Nanobody recognition of a SunI-like PH domain

The target is the sublancin immunity protein SunI-like PH domain-containing protein from Bacillus, and the chain used here may be one domain of a longer protein. The binder is a nanobody, a single antibody domain of 118 residues that meets its target mainly through three loops, CDR1, CDR2 and CDR3. Structures and outcomes alike are computed by a prediction model; no experiment has tested them.

Target sequence: MKIKFTNNEIILSHLFLRIALKKDDIIDVSIPEDYAPSNALLIGSYLKGKDTVMLHTKTQNYYFYIDGDARMFVKKVEDFLQGNL
Starting binder sequence: QVQLVESGGGLVQAGGSLRLSCAASGSTSSIVFMGWYRQAPGKQRDFLAVIHSNGRIIYADSVKGRFTISRDNAKNTAYLQMNSLKVEDTAVYYCAAATVSNREDLYWGQGTQVTVSS

Here is the predicted structure of the unmutated complex.
């Protein structure tokens, strides 16, 4: 699972799958309390002992495991959405 | 827990305007965002607009320029101003909200019918 930030998009890549999400498509970012949120599509593989991050979008919600600090990743996304880097 | 009640729906002529209200009650201080969706018969529920607690606003392309979302924080109420209404805007309009403790799911109102006649 690879996550790339451009000027205008977050790009989620895993195997054959590539999802490009524009800032204007992303409503919210969070760390979900449930292991498998019912209204979200899992991107990438399970990582034992790691947290997930969920992106709430206009159409499809996505969640994925973060091999790192999920709270720092959420902050990075929040800054990106606000135009702060 | 949050409860949402929509109001302001009705019958309006094409080209007309309508303002919807969504009053939130319960644990309203924890609301992260409020938004509007609609569902026409036989279709999926479509995103229209959202207003985030940090002030960020997002619209669906299909309504950008015609619809305006706003929020009165003192009243815990979101509004949807709908201008230049078209027959294809006919739908049940739903208010939605997410809270800090339940961001992965939305609270939904019961909906208010909007019918646009030609």

Numbers run sequentially along each chain. In the modelled starting complex, CDR2 and the neighbouring framework cover a largely greasy patch of the target. Binder residues F47, V50 and I58 pack against target I27, with F47 and I58 also touching target K58. Binder R56 uses its side chain to hydrogen-bond to the backbone of target I26 and I27, and it packs on target L81. Binder H52 hydrogen-bonds to target D28, and binder Y59 reaches target K58 through its own backbone. From CDR1, binder F33 packs on target I27, D28 and H56. CDR3 covers a more polar region: binder R103 forms a salt bridge with target D28, E104 packs on target P32 and M54, D105 hydrogen-bonds to target N39, and L106 packs on target H56. This design is the first reference; each variant below is compared with the reference of the moment.

1. The first variant carries R103H, in CDR3. In terms of binding the target, R103H presumably makes the binder far inferior to the reference, which stays as it was. In the reference, R103 pairs its positive charge with target D28, hydrogen-bonds to the backbone of target V29 and packs on target S30. With histidine, the model finds no placement it can trust. A likely reason is charge: histidine is mostly neutral near physiological pH, so it is a weak partner for an aspartate.

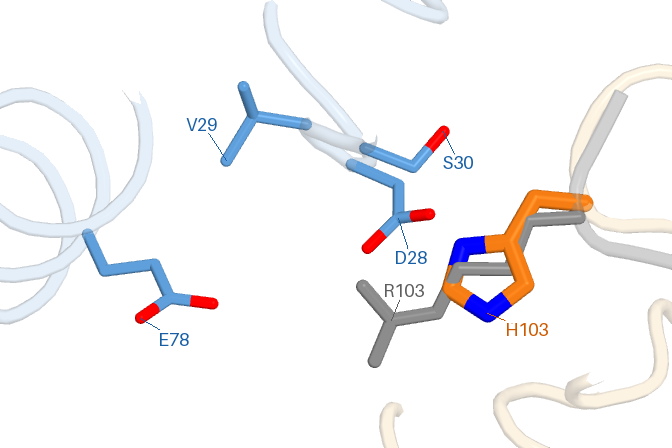
Close-up of R103H near target residues D28, V29, S30 and E78, with the old side chain in gray, the new one in orange and the target in blue. Throughout, dashed lines are the polar contacts of just the one model drawn; the discussion ignores those that don't recur across predictions.

2. The next variant carries V50E, in CDR2. Within the binder, the V50E change is predicted to decrease its affinity for the target by a large margin, and the reference is kept. V50 is a small, nonpolar residue resting against target I27. The model cannot place the glutamate variant with confidence. Presumably a negative charge is poorly suited to a spot whose only listed neighbour is an isoleucine.

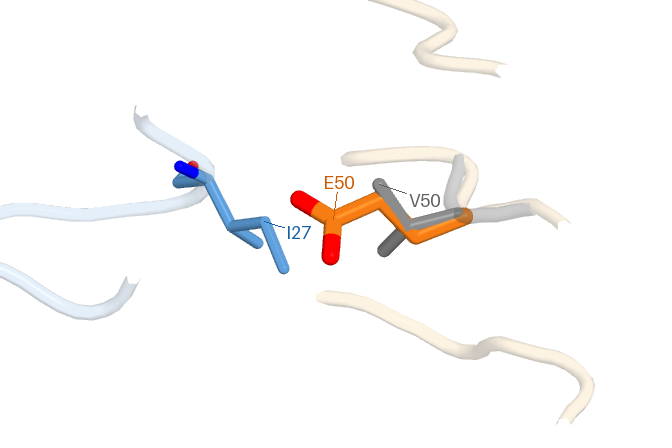
Close-up of V50E near target residue I27, with the variant laid onto the pose of the earlier design.

3. This variant carries I58L, also in CDR2. I58L is a predicted gain for binding, and it becomes the new reference. I58 packs on target D24, I27 and K58; L58 still packs on D24 and I27 but no longer on K58. The two side chains are equally greasy and alike in size, and the contact list is shorter, not longer, so the contacts do not explain the improvement.

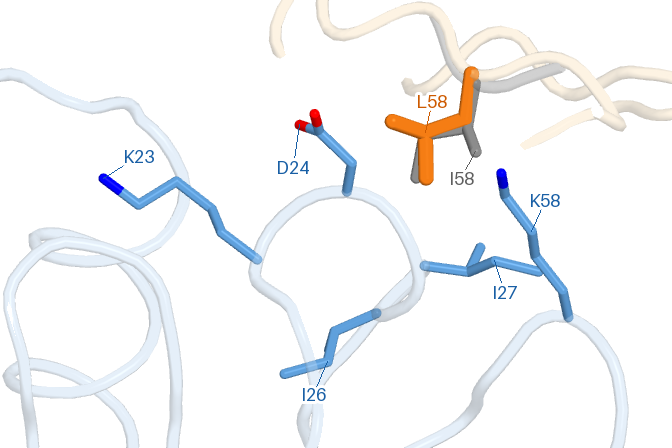
Close-up of I58L near target residues K23, D24, I26, I27 and K58.

4. Built on the L58 reference, this variant carries R56K, in CDR2. R56K may render the binder, by the model's estimate, far less potent at binding the target than the reference, which is retained. The R56 side chain hydrogen-bonds to the backbone of target K23, I26, I27 and L81, and packs on L81. Lysine keeps the positive charge, yet its complex is not predicted with any confidence. The probable difference is that arginine has several nitrogens with which to hydrogen-bond and lysine has one.

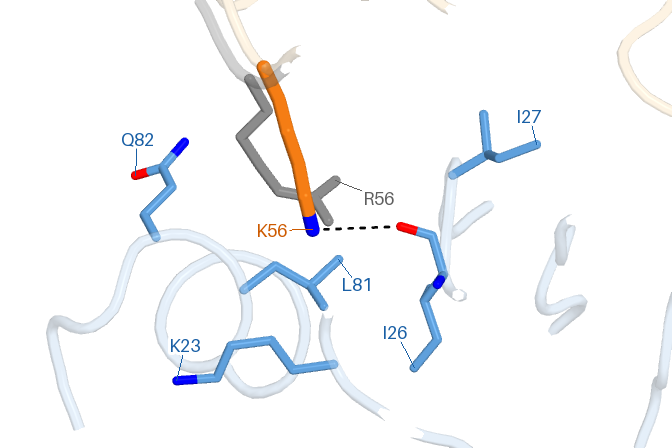
Close-up of R56K near target residues K23, I26, I27, L81 and Q82.

5. This variant carries D105N, in CDR3. Logged D105N. Predicted affinity for the target: improved, so N105 joins L58 in the reference. D105 hydrogen-bonds to target N39, whereas N105 makes only slight contact with target S38 and N39. The listed contacts therefore do not account for the gain. One possible reason is charge, since the mutation removes a negative charge from a loop that sits close to the acidic target residues E33 and D34.

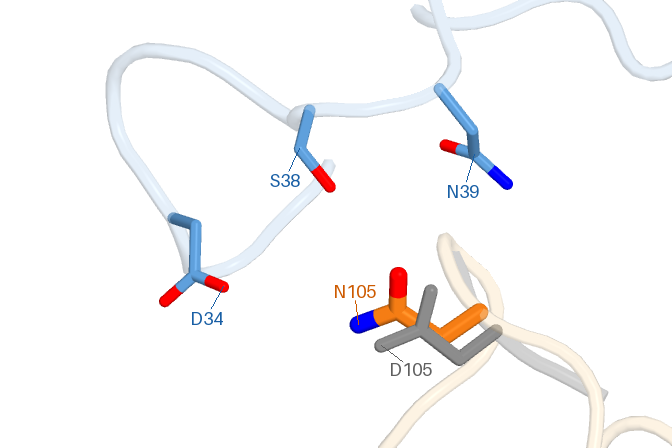
Close-up of D105N near target residues D34, S38 and N39.

6. This variant joins two mutations, V32S + R103H, in CDR1 and CDR3. The binder with V32S + R103H should, according to the model, bind the target far less avidly than the reference, which does not change. V32 only grazes target D28, while R103 holds its salt bridge to D28, its hydrogen bond to the backbone of V29 and its packing on S30. Neither new residue is confidently placed. R103H was also unfavourable alone, so the loss of arginine's charge may again be involved, but the share due to V32S cannot be separated.

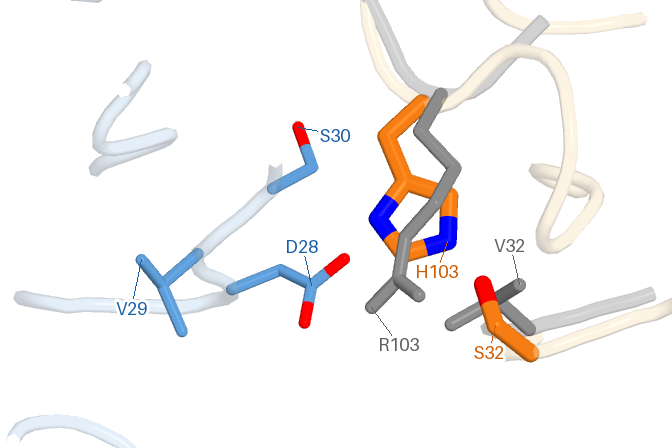
Close-up of V32S + R103H near target residues D28, V29 and S30.

7. This variant carries E104M, in CDR3. In terms of binding the target, E104M presumably makes the binder far inferior to the reference, which is kept. E104 packs on target P32, P37 and M54, and its backbone hydrogen-bonds to target N39, but its negative charge lies close to target E33 and D34. Methionine removes that repulsion, yet the model offers no dependable pose. Perhaps a nonpolar side chain is poorly matched to the charged residues here, though the contacts alone do not settle it.

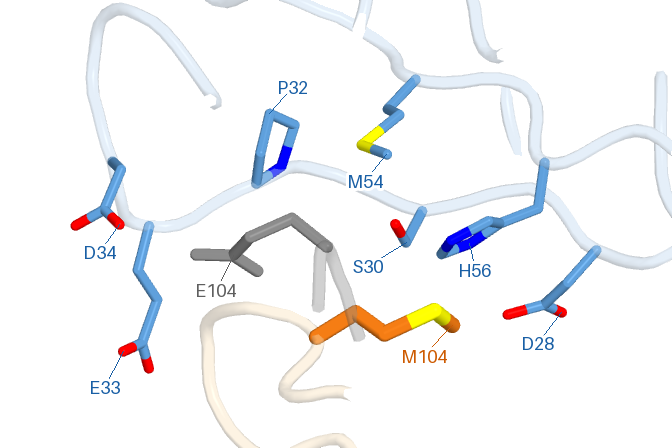
Close-up of E104M near target residues D28, S30, P32, E33, D34, M54 and H56, with the variant laid onto the pose of the earlier design.

8. This variant carries F33V, in CDR1. Within the binder, the F33V change is predicted to decrease its affinity for the target greatly, and the reference stands. F33 packs its aromatic ring on target I27, D28 and H56. Valine is also nonpolar but much smaller, and the prediction loses a reliable pose. The likely cause is lost contact area, because valine is too small to cover what the phenylalanine ring covers.

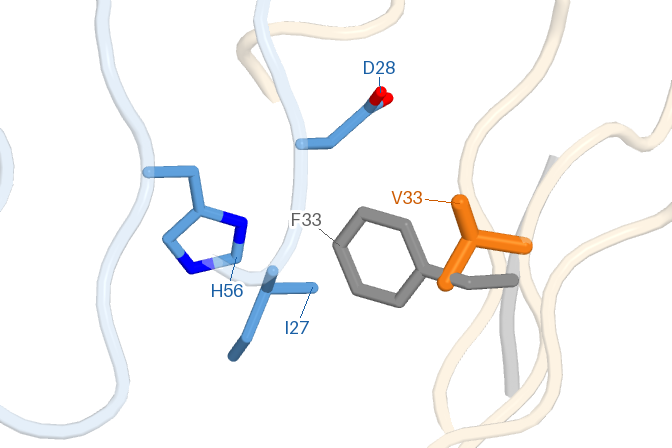
Close-up of F33V near target residues I27, D28 and H56.

9. This variant joins H52Y + R56W, both in CDR2. H52Y + R56W is a large predicted loss for binding, and the reference remains. H52 hydrogen-bonds to target D28 and packs on it; R56 hydrogen-bonds to the backbone of target I26 and I27 and packs on L81. The model places neither replacement securely. Tryptophan lacks arginine's positive charge and most of its hydrogen-bonding capacity, which may contribute, but the pair does not reveal how much H52Y matters.

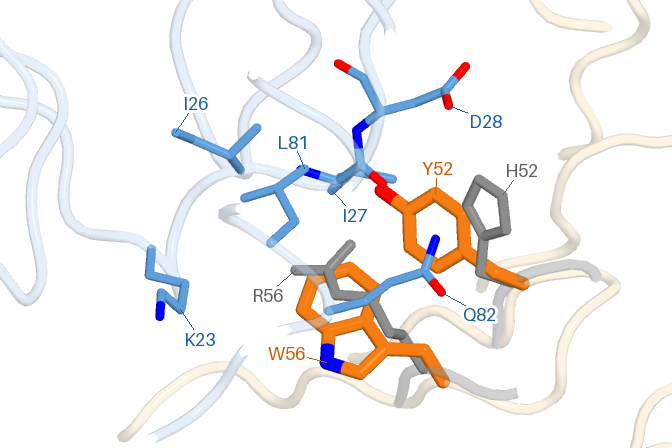
Close-up of H52Y + R56W near target residues K23, I26, I27, D28, L81 and Q82, with the variant laid onto the pose of the earlier design.

10. This variant carries S101R, in CDR3. S101R may render the binder about as potent at binding the target as the reference, by prediction, and it is not carried forward. S101 lies at the margin of the interface, just touching target E33, and R101 does the same. An arginine could in principle pair with a glutamate, but no salt bridge appears in the model, which fits the unchanged outcome.

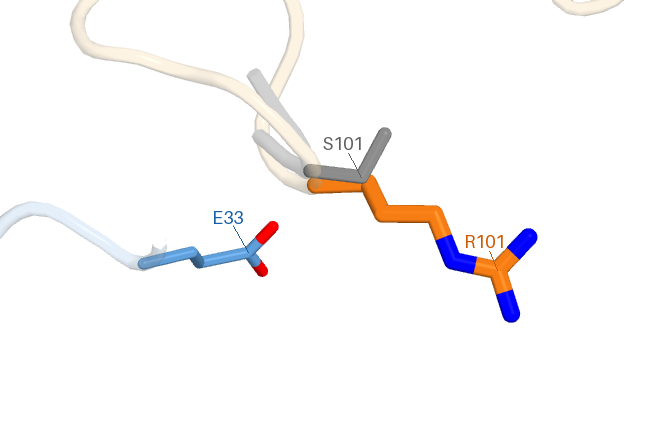
Close-up of S101R near target residue E33.

11. This variant carries R56P, in CDR2. Logged R56P. Predicted affinity for the target: much worsened, with the reference unchanged. R56 again supplies side-chain hydrogen bonds to the backbone of target I26 and I27 and packs on L81. The proline variant has no trustworthy predicted pose. Proline's side chain has neither charge nor any hydrogen-bonding group, so it presumably cannot replace those bonds.

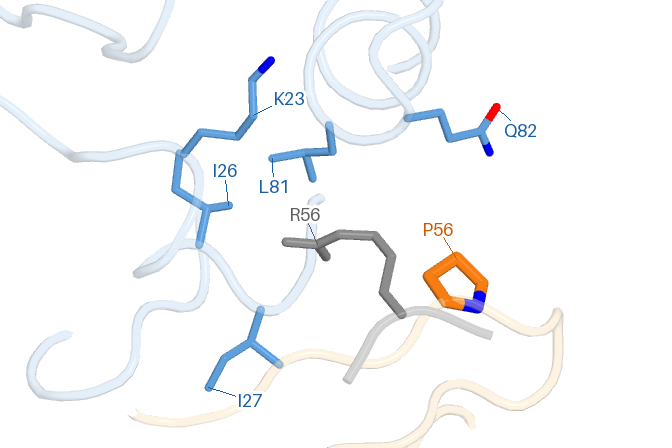
Close-up of R56P near target residues K23, I26, I27, L81 and Q82.

12. This variant joins L58V + E104T, in CDR2 and CDR3. The binder with L58V + E104T should, by prediction, bind the target more avidly than the reference, and it becomes the new one. V58 packs on target K58 in place of D24 and I27. T104 keeps its packing on target P32 and M54, and hydrogen-bonds to target E33 through both side chain and backbone. Elsewhere, binder D61 gains a salt bridge with target K58, the R103 backbone gains a hydrogen bond to E33, and H52 exchanges its bond to D28 for one to the backbone of I27; F33 no longer packs on H56. Threonine probably helps by removing a negative charge from beside E33 and D34, but this pair alone cannot divide the credit.

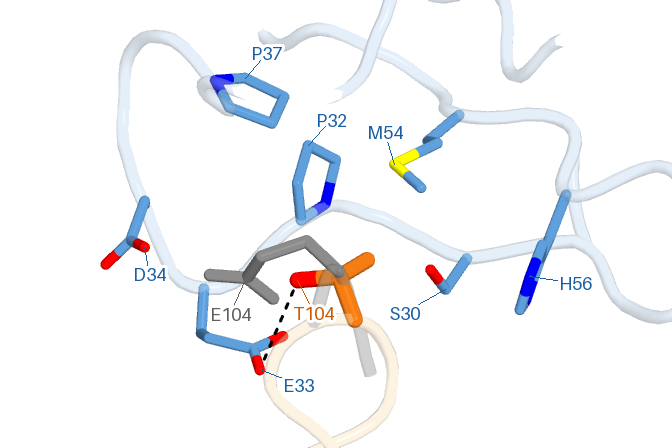
Close-up of E104T, from the variant L58V + E104T, near target residues S30, P32, E33, D34, P37, M54 and H56.

13. This variant carries Y59K, in CDR2. In terms of binding the target, Y59K presumably makes the binder roughly on par with the reference, which is kept. The backbone of residue 59 hydrogen-bonds to target K58 with either side chain, and binder V58 additionally packs on target I27 in the variant. Since the listed contact at position 59 comes from the backbone, the identity of the side chain probably matters little.

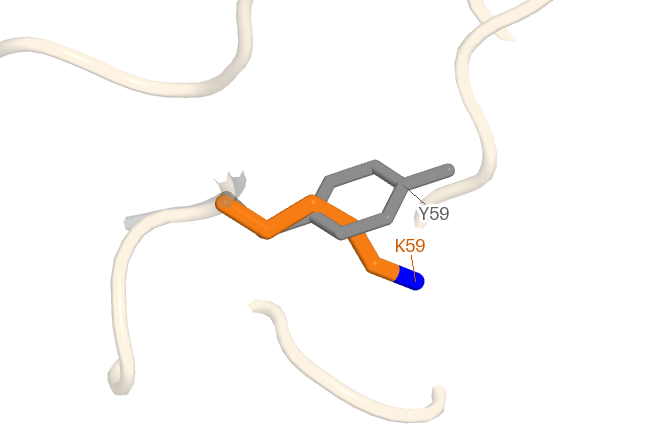
Close-up of Y59K, with no target residue near enough to be drawn.

14. This variant carries N105P, in CDR3. Within the binder, the N105P change is predicted to decrease its affinity for the target sharply, and the reference holds. In this reference, N105 hydrogen-bonds to target E33 through its backbone and to E33 and D34 through its side chain. Proline leaves the model without a confident pose. It has no backbone N–H and no polar side chain, so it is probably unable to supply comparable bonds.

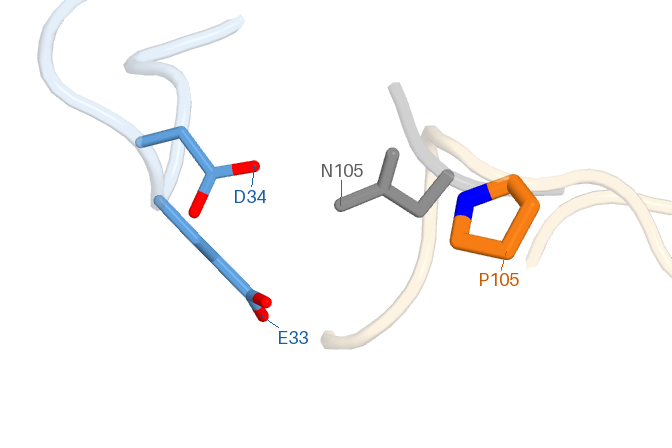
Close-up of N105P near target residues E33 and D34.

15. This variant carries T104E, in CDR3, restoring the starting residue at that position while V58 and N105 stay. T104E is a large predicted loss for binding, and T104 is retained. E104 still packs on target P32 and M54, and its side chain hydrogen-bonds to the backbone of E33, but its negative charge now sits close to that of E33. The hydrogen bonds from binder R103 and N105 to E33 disappear. Repulsion between like charges is the likely reason. The comparison also isolates position 104, showing that threonine is favoured over glutamate when V58 is present.

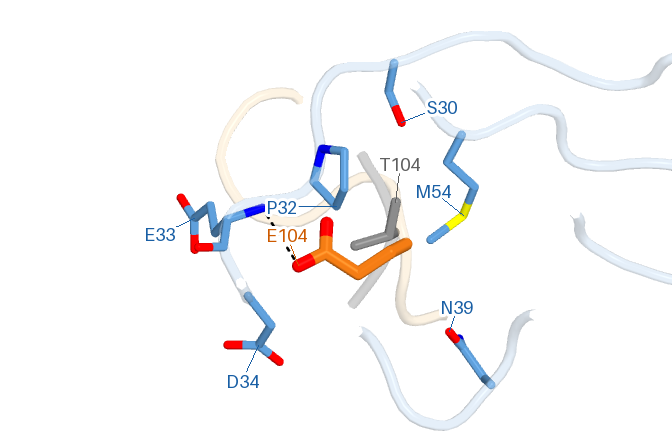
Close-up of T104E near target residues S30, P32, E33, D34, N39 and M54.

16. This variant joins N102Y + R103K, in CDR3. N102Y + R103K may render the binder, in the model's estimate, far less potent at binding the target than the reference, which stays in place. N102 only brushes target E33. R103 forms salt bridges with target D28 and E78, hydrogen-bonds to the backbone of V29, packs on S30, and bonds to E33 through its own backbone. The model is not confident where either new residue sits. Lysine keeps the charge but has fewer hydrogen-bonding groups, a possible reason, although the effect of N102Y cannot be separated.

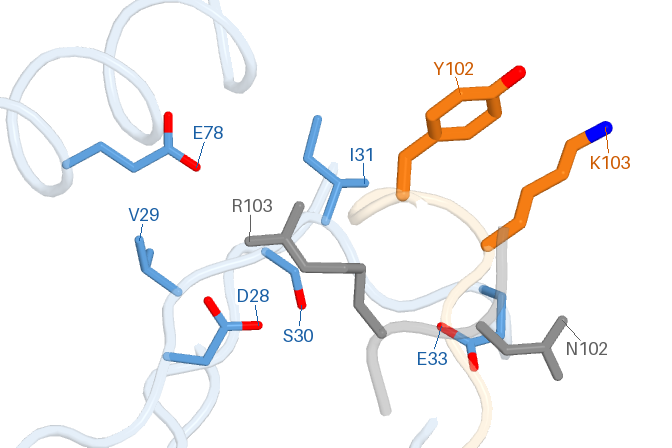
Close-up of N102Y + R103K near target residues D28, V29, S30, I31, E33 and E78, with the variant laid onto the pose of the earlier design.

The best design overall is the reference left standing, which differs from the start by I58V, E104T and D105N. It is predicted to bind far better than the starting design, with moderate confidence in its modelled interface.

Final binder sequence: QVQLVESGGGLVQAGGSLRLSCAASGSTSSIVFMGWYRQAPGKQRDFLAVIHSNGRIVYADSVKGRFTISRDNAKNTAYLQMNSLKVEDTAVYYCAAATVSNRTNLYWGQGTQVTVSS

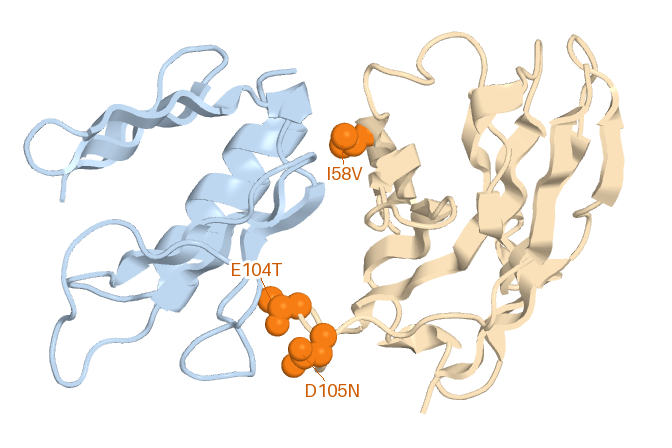
The whole final complex, with the target in pale blue, the binder in pale orange and the side chains that differ from the start as orange spheres.

What this target wants from a binder, as far as the predictions favor anything, is a greasy centre flanked by well-placed polar groups. Around target I27, they favor a large aromatic residue at binder position 33 and a small nonpolar one at 50, where a negative charge is best avoided. Position 58 suits an aliphatic side chain: leucine outranks isoleucine, while valine was tried only alongside E104T, so its own merit is open. Position 56 calls for arginine, as lysine and proline both fail there, and so does tryptophan when paired with H52Y.

Near the target's acidic residues, the predictions favor arginine at 103, facing D28 and E78. Histidine fails there alone, and lysine fails in company with N102Y. At 104 they favor a small polar residue, threonine, over glutamate, and methionine also does poorly against glutamate. At 105 they favor asparagine over both aspartate and proline. Added negative charge near E33 and D34 is therefore a risk. Positions 59 and 101 appear tolerant of the changes tried, while the separate effects of mutating 32, 52 and 102 remain unknown.